The surface this binder covers is a patchwork of loops and short stretches of helix on an IS110 family transposase from Gammaproteobacteria. Prolines, leucines and an isoleucine offer nonpolar footing, interspersed with a tyrosine, threonines and several charged side chains.

The target sequence is: MSKRKFRSTALQDVDWTNVREKLKNQPVVVAVDVAKIDFYATLMTPDRQMHVILRWKHPLQTRALVETLQAQLAGMNFVVVMEPTGTYGDPLLDLLHQARIPVYRAAPNRTNKAAELYDGVPSMHDAKACYVIGRLHRKITPSAGSSRRHSNAS

The starting design, a three-helix minibinder of 75 residues, is: MNYKEAYDLPLGLVTEELKKKADEAMQEFKARADEIDRQFEEGKISSEEELRKARKKAFMDAVRYLKSEIEKANQ

Co-folded model of the target and the binder:
Amino acid sequence: MSKRKFRSTALQDVDWTNVREKLKNQPVVVAVDVAKIDFYATLMTPDRQMHVILRWKHPLQTRALVETLQAQLAGMNFVVVMEPTGTYGDPLLDLLHQARIPVYRAAPNRTNKAAELYDGVPSMHDAKACYVIGRLHRKITPSAGSSRRHSNAS
Amino acid sequence: MNYKEAYDLPLGLVTEELKKKADEAMQEFKARADEIDRQFEEGKISSEEELRKARKKAFMDAVRYLKSEIEKANQ
């Protein structure tokens, strides 16, 4: 891995042919770093490698992001992981649900503690946040969809 | 107040003037959101539900302003 190679790419500039070739048939986690305006995400495979770091402007590009994931990752097993945001990610969450894309949430306390472990690399702040969110997701669901514990107090 | 209006904003703005207005509106939203978050940290907003409502209102105000500016530009 080369130094300082976690640069983000604007959503409209991504070379999806190259990205898809790197992803192959592997399950993909799309780990989203929720912000107020400048959102970032990485596409991560089970070996925890990041294959691209996307950036887009929320909300103006939020629909474009979701449509791009549907088009470019069509037929692949992928899920989205994002923190439970309290608000700023809700429009993205709503669109992902309407698109029937599985979404899992990372616990905010775990994200903060994991980010502290990666402190000391400021030039990688956006990549670090996406990476931490993706690493905290405990499993990438195979093609059959996730079965997190469903039995609640039933 | 649901988020449907945010979904319907056009992708990419056709003029530099609209892009500038959108950037300015979103920066004003960010400043307002930062203040709301500061008020929560300071205890002036005491509940998470009140926080969520304030954040959502700030966001949707910016969205509605942008929608209005886009509609004006298209006339």

The binder's first helix lies against target residues Leu60, Arg63, Pro91 and Asp94. Its second covers target Lys36, Ile37 and Tyr88, while its third reaches Pro59, Tyr88 and Pro91. All structures and binding effects described here are computed, not measured. Each round alters the reference, the best design so far, and substitutions carry forward only when they improve on it.

Q: What happens with Y3N in the first helix and R52F in the third?

A: Predicted affinity falls sharply, and the variant has no reliable pose. In the reference, binder Tyr3 rests against target Asp90 and Pro91, while binder Arg52 grazes Gly86 and Thr87. Losing an aromatic ring beside a proline may be costly, but either substitution could be responsible.

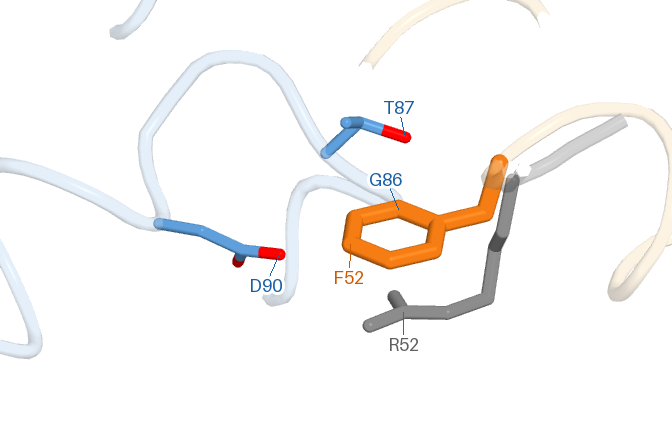
R52F beside target Gly86, Thr87 and Asp90, with the old side chain in gray, the new one in orange and target residues in blue. The close-ups each come from a single predicted structure, whose polar contacts are dashed; the text counts only contacts that most of the models share.

Q: How does R55Q, in the third helix, fare?

A: It is predicted to strengthen binding greatly. Binder Arg55 simply leans on target Tyr88. Glutamine keeps that contact and adds hydrogen bonds to the backbone and side chain of target Thr87. Its shorter, neutral side chain can both donate and accept hydrogen bonds, which appears to suit this loop. The R55Q design becomes the reference.

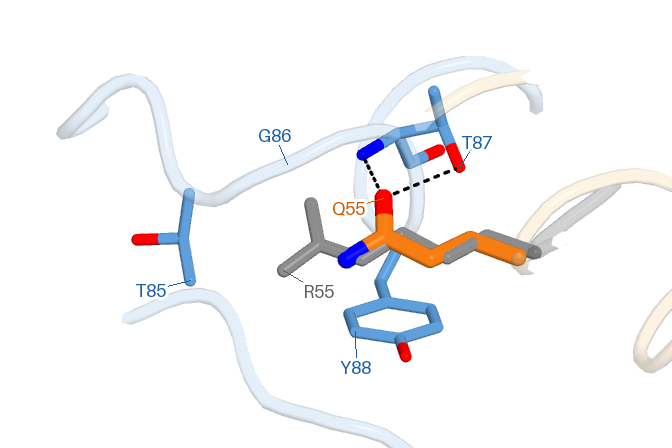
R55Q with target Thr85, Gly86, Thr87 and Tyr88.

Q: What about Q27A and D34E, both in the second helix?

A: The calculation strongly disfavors the pair and cannot place the binder with confidence. Binder Gln27 only brushes target Ile37, whereas binder Asp34 forms a salt bridge with target Lys36. Glutamate keeps the charge, but its extra length might spoil the geometry. The alanine's share is unknown.

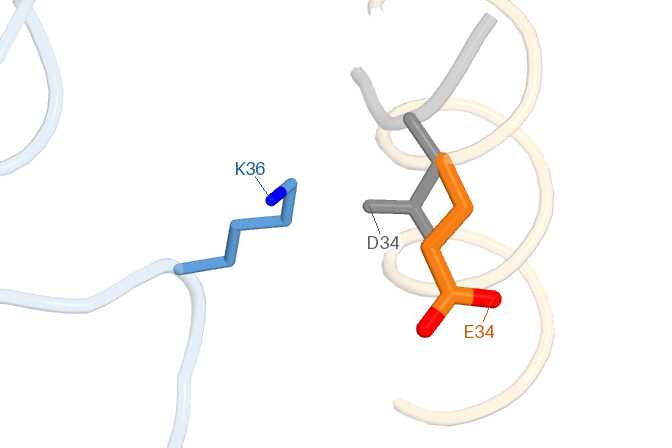
D34E next to target Lys36.

Q: What do A22G and M26R do in that same helix?

A: Their predicted effect is strongly negative, with no dependable pose. Binder Ala22 lightly touches target Leu60, and binder Met26 sits against target Ile37 and Pro59. Arginine would bring a charge to this nonpolar patch, and glycine tends to loosen helices, so both are plausible culprits.

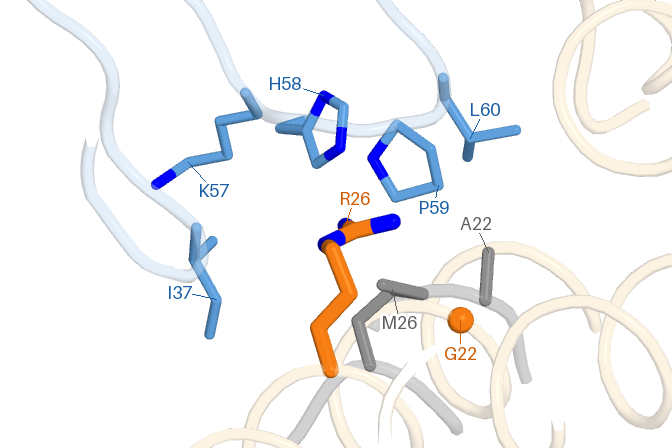
M26R and A22G near target Ile37, His58, Pro59 and Leu60.

Q: How does the first helix respond to A6P?

A: Predicted affinity drops a long way. Binder Ala6 just reaches target Pro59, while the proline makes no lasting contact. Nearby residues gain some packing, but binder Tyr7 loses its hydrogen bonds to target Arg63 and Asp94, and binder Asp37 loses its bond to target Tyr88. Proline lacks a backbone amide hydrogen and probably distorts the helix that positions Tyr7.

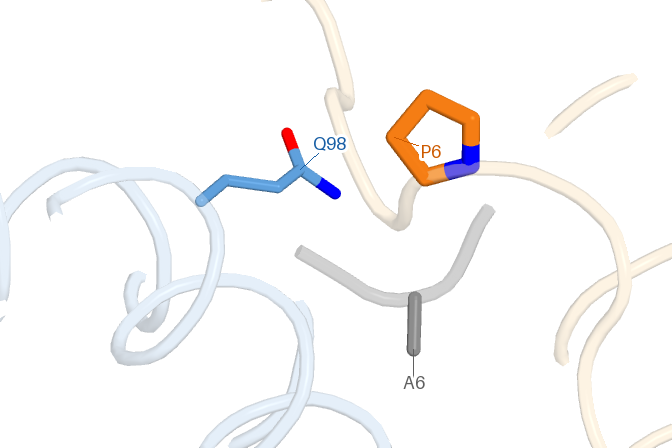
A6P, shown with target Gln98.

Q: What comes of V14K in a binder loop together with A62L in the third helix?

A: Predicted binding is essentially unchanged, so neither is kept. Binder position 14 has no stable target contact before or after, and the new Leu62 only skims target Pro59. Other contacts shuffle: binder Leu9 gains packing against target Pro59, for example, while binder Met26 loses it. The gains and losses may cancel.

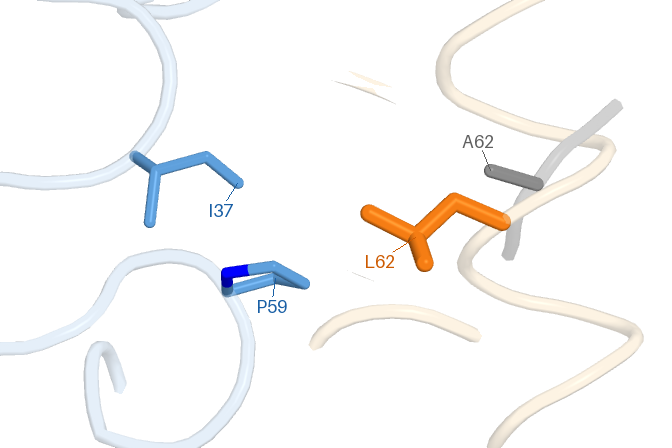
A62L near target Ile37 and Pro59.

Q: What does Y3K do on its own?

A: It is predicted to weaken binding severely, and no trustworthy pose emerges. This round isolates binder Tyr3, whose ring lies on target Asp90 and Pro91. Lysine might seem a natural partner for the aspartate, but a flexible, charged chain apparently cannot replace the broad aromatic face.

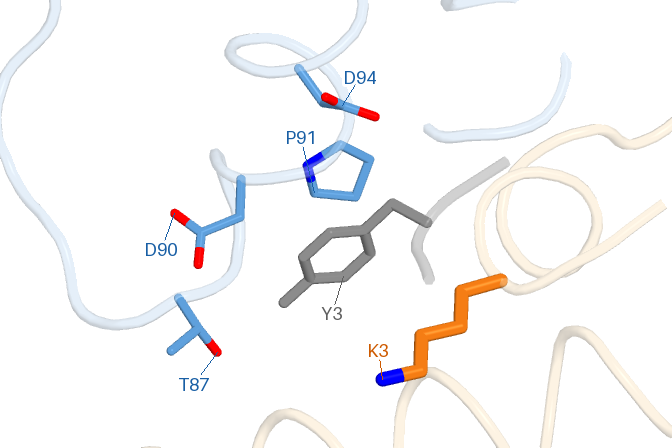
Y3K with target Thr87, Asp90, Pro91 and Asp94.

Q: How does A22G fare when paired with R52D?

A: The pair is heavily disfavored by the calculation, leaving the binder's placement uncertain. In the current reference, binder Arg52 rests on target Thr87 and binder Ala22 grazes Leu60. Aspartate shortens the side chain and reverses its charge near target Asp90, which could cause repulsion. The helical glycine again prevents a clean assignment.

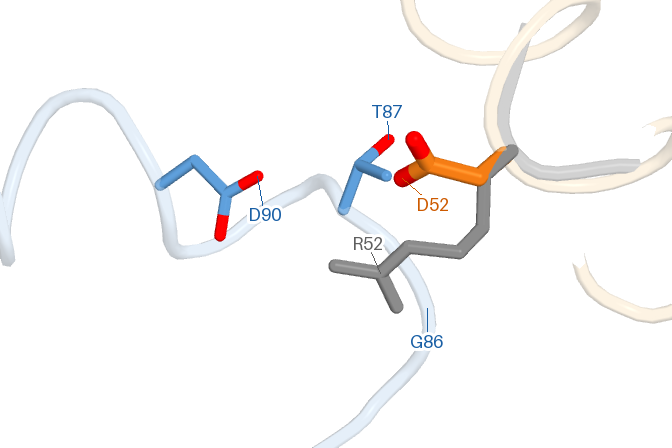
R52D beside target Gly86, Thr87 and Asp90.

Q: What is the effect of F29L, in the second helix?

A: Predicted affinity falls steeply, without a convincing pose. Binder Phe29 nestles against target Lys36 and Tyr88. Leucine is also hydrophobic, but it is smaller and branched, which suggests that the ring's size and flatness matter here.

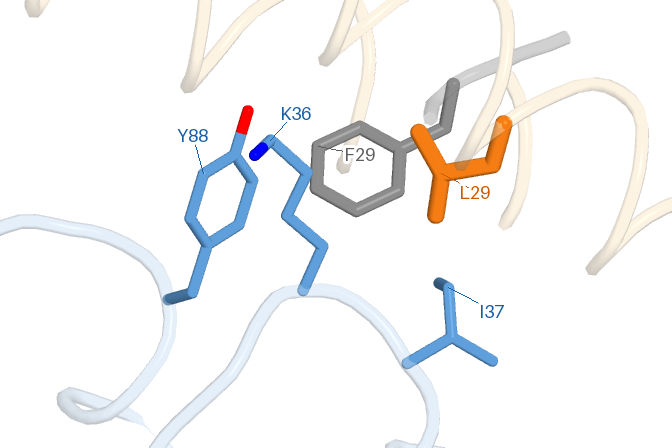
F29L among target Lys36, Ile37 and Tyr88.

Q: And F29Q at the same position?

A: The predicted effect is again strongly negative. Glutamine makes only glancing contact with target Lys36, Ile37 and Tyr88, and binder Gln55 loses its hydrogen bond to the backbone of target Thr87. Binder Leu11 does gain a contact with target Ala64. With both a nonpolar and a polar replacement disfavored, the aromatic shape looks like the important property.

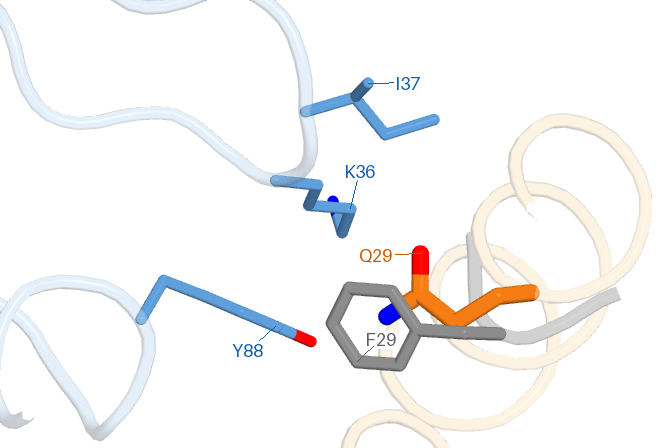
F29Q among target Lys36, Ile37 and Tyr88.

Q: What follows from Q55E and L66K in the third helix?

A: They are predicted to weaken binding greatly, and the binder adopts a different pose. Binder Gln55 hydrogen-bonds to target Thr87, but Glu55 instead forms a salt bridge with target Arg135. Binder Leu66 barely reaches target Leu60, whereas Lys66 bonds to the backbone of target Glu116, Leu117 and Asp119. Attractive new contacts need not make up for leaving the original arrangement, though it is unclear which substitution drives the move.

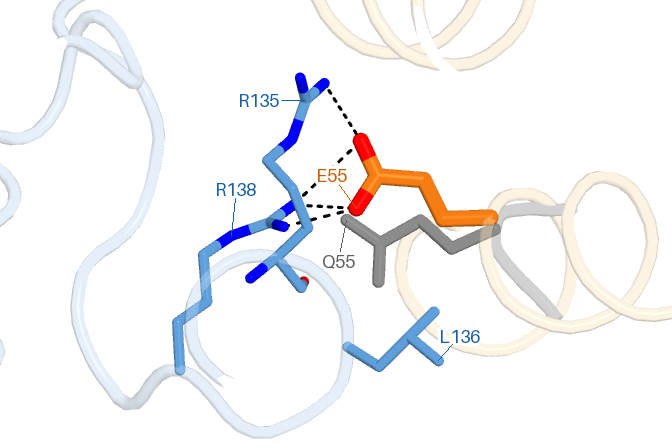
Q55E with target Arg135, Leu136 and Arg138.

Q: How about L11M in the first helix with D37R in the second?

A: The calculation strongly disfavors this variant and settles on no clear pose. Binder Leu11 lies against target Leu60, while binder Asp37 forms a salt bridge with target Lys36 and a hydrogen bond with Tyr88. Arginine would set a positive charge against the lysine, making it the likelier cause, although the methionine is not tested separately.

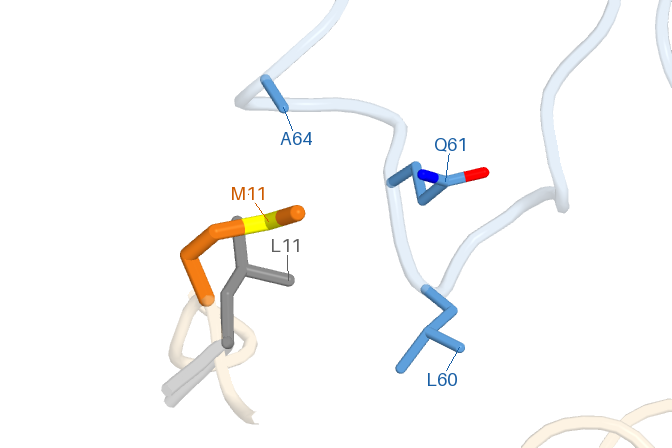
L11M near target Leu60, Gln61 and Ala64.

Q: What does Y3P do?

A: Predicted affinity plunges, and the binder cannot be reliably positioned. Proline has little reach toward target Asp90 and Pro91, where binder Tyr3 normally lies. Asparagine, lysine and proline differ widely, yet all remove the aromatic ring, which is the simplest shared explanation.

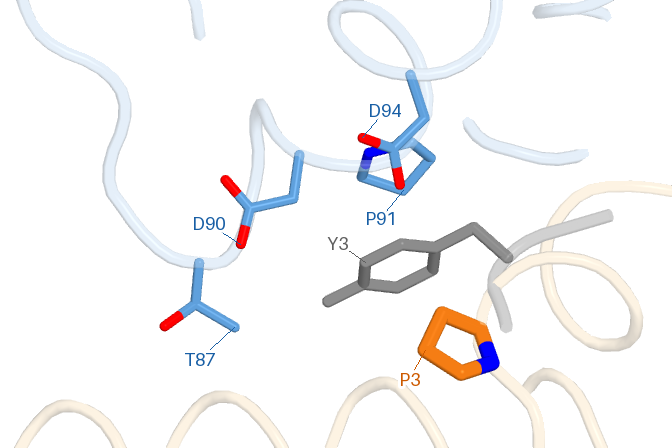
Y3P with target Thr87, Asp90, Pro91 and Asp94.

Q: What happens when V14K is combined with D23E, in the second helix?

A: Predicted affinity rises sharply, and both substitutions join R55Q in the new reference. Neither position holds a steady target contact, before or after. Elsewhere, binder Tyr3 gains packing against target Asp94, as does binder Ala6 against target Pro59. However, binder Tyr7 loses its backbone hydrogen bond with target Arg63, binder Met26 and Phe59 shed some packing, and binder Lys4 approaches the like-charged Arg63.

These contacts do not explain the gain. An indirect effect on helix stability or surface charge is possible. V14K also appears in the earlier neutral round, but with a different partner, so D23E cannot take sole credit.

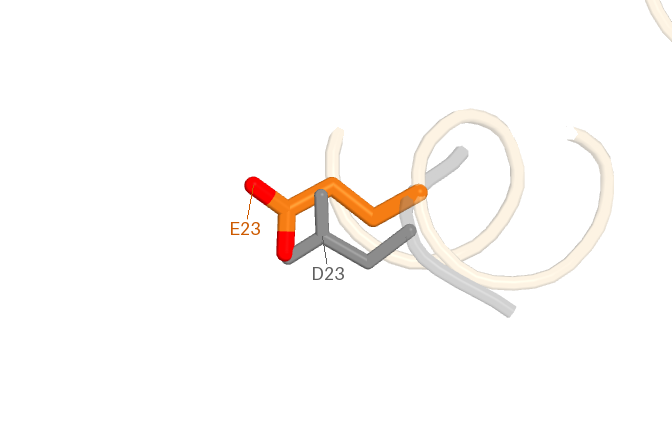
D23E, with no target residue close enough to be drawn.

Q: How do Y7I and P10I fare in the first helix?

A: The pair is predicted to weaken binding. Binder Tyr7 lies against target Thr62, Arg63, Asp94 and Leu95, and hydrogen-bonds to Asp94 and Gln98. Ile7 contacts target Pro59, Pro91 and Leu95, but its side chain cannot form hydrogen bonds. Binder Ile10 keeps the proline's contact with target Leu60 and adds Pro59. The new nonpolar packing may not repay the lost polar contacts, though the two effects cannot be separated.

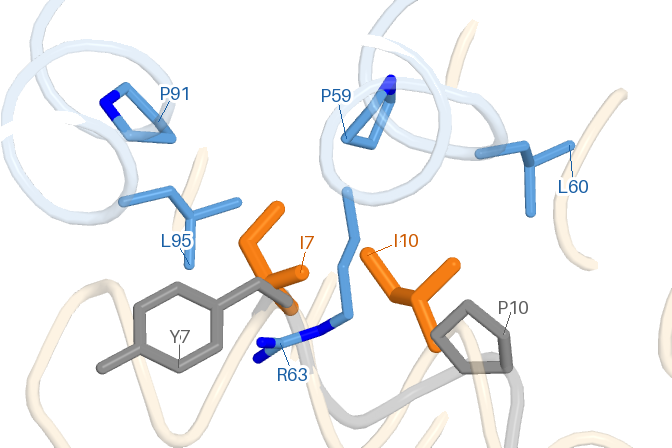
Y7I and P10I with target Pro59, Leu60, Arg63, Pro91 and Leu95.

Q: What is the effect of A33Y, in the second helix?

A: It is strongly disfavored by the calculation. Like the alanine, binder Tyr33 touches target Lys36 and Tyr88, but neighboring binder Phe29 loses its contact with Lys36. Binder Ala6 and Tyr7 also lose contact with target Pro59 and Thr62, respectively. The bulky ring probably crowds a close-fitting spot and shifts the binder.

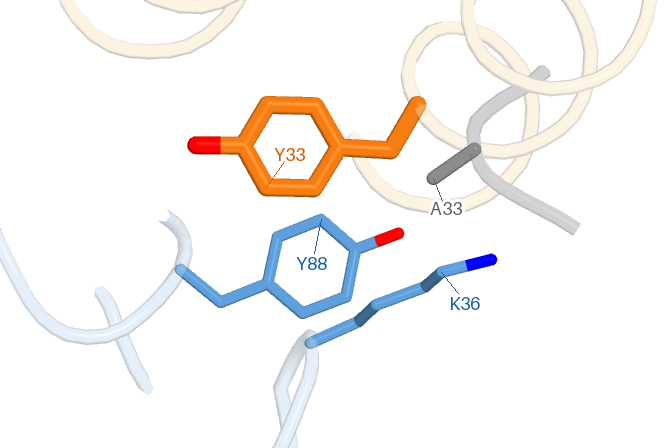
A33Y beside target Lys36 and Tyr88.

Q: What about D34I, one position along?

A: The predicted effect is large and negative. Isoleucine still touches target Lys36 but cannot form the salt bridge that binder Asp34 makes. Binder Ala6 and Tyr7 lose the same contacts as in the previous round. Together with the earlier variant containing D34E, this suggests that a short acidic side chain fits best, although the evidence on length is weaker.

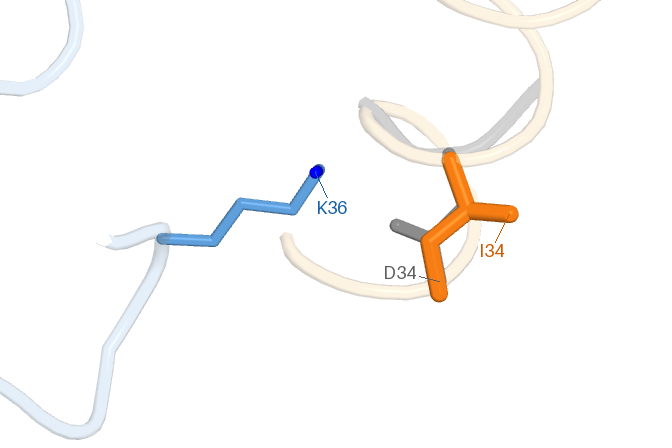
D34I next to target Lys36.

The best design overall carries V14K, D23E and R55Q. It has a confidently modelled interface and is predicted to bind far better than the starting design.

Its sequence is: MNYKEAYDLPLGLKTEELKKKAEEAMQEFKARADEIDRQFEEGKISSEEELRKAQKKAFMDAVRYLKSEIEKANQ

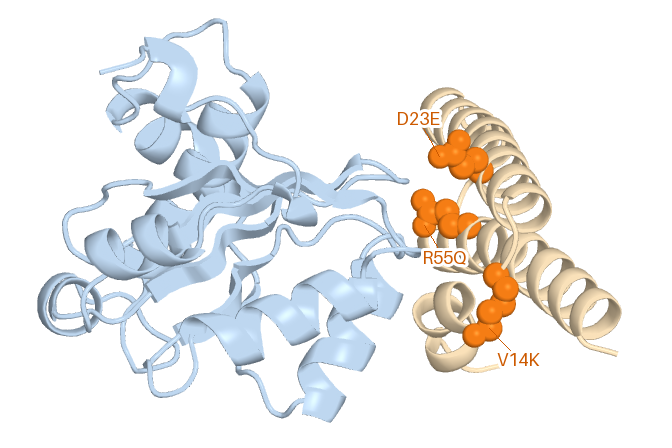
The final complex, with the target in pale blue, the binder in pale orange and the side chains changed by V14K, D23E and R55Q as orange spheres.

The predictions favor a binder with well-placed aromatic rings. Binder Tyr3 covers target Asp90, Pro91 and Asp94, and binder Phe29 fits against target Lys36, Ile37 and Tyr88. Single substitutions support both. Binder Tyr7, which combines packing with hydrogen bonds to target Asp94 and Gln98, also looks worth keeping, though it is replaced only as part of a pair.

Around target Lys36 and Tyr88, the calculation prefers a small alanine at binder position 33 and an aspartate at 34, and probably at 37 too. Target Thr87 is best served by a neutral glutamine at binder position 55. Binder Met26 and Phe59 supply nonpolar cover for target Pro59, and away from the interface, binder Lys14 and Glu23 are favored together.

The predictions argue against removing the aromatic rings, adding bulk at binder position 33, giving up the salt bridges to target Lys36, or putting proline at binder position 6. With less certainty, they also discourage glycine within the second helix and new or reversed charges on the binding face.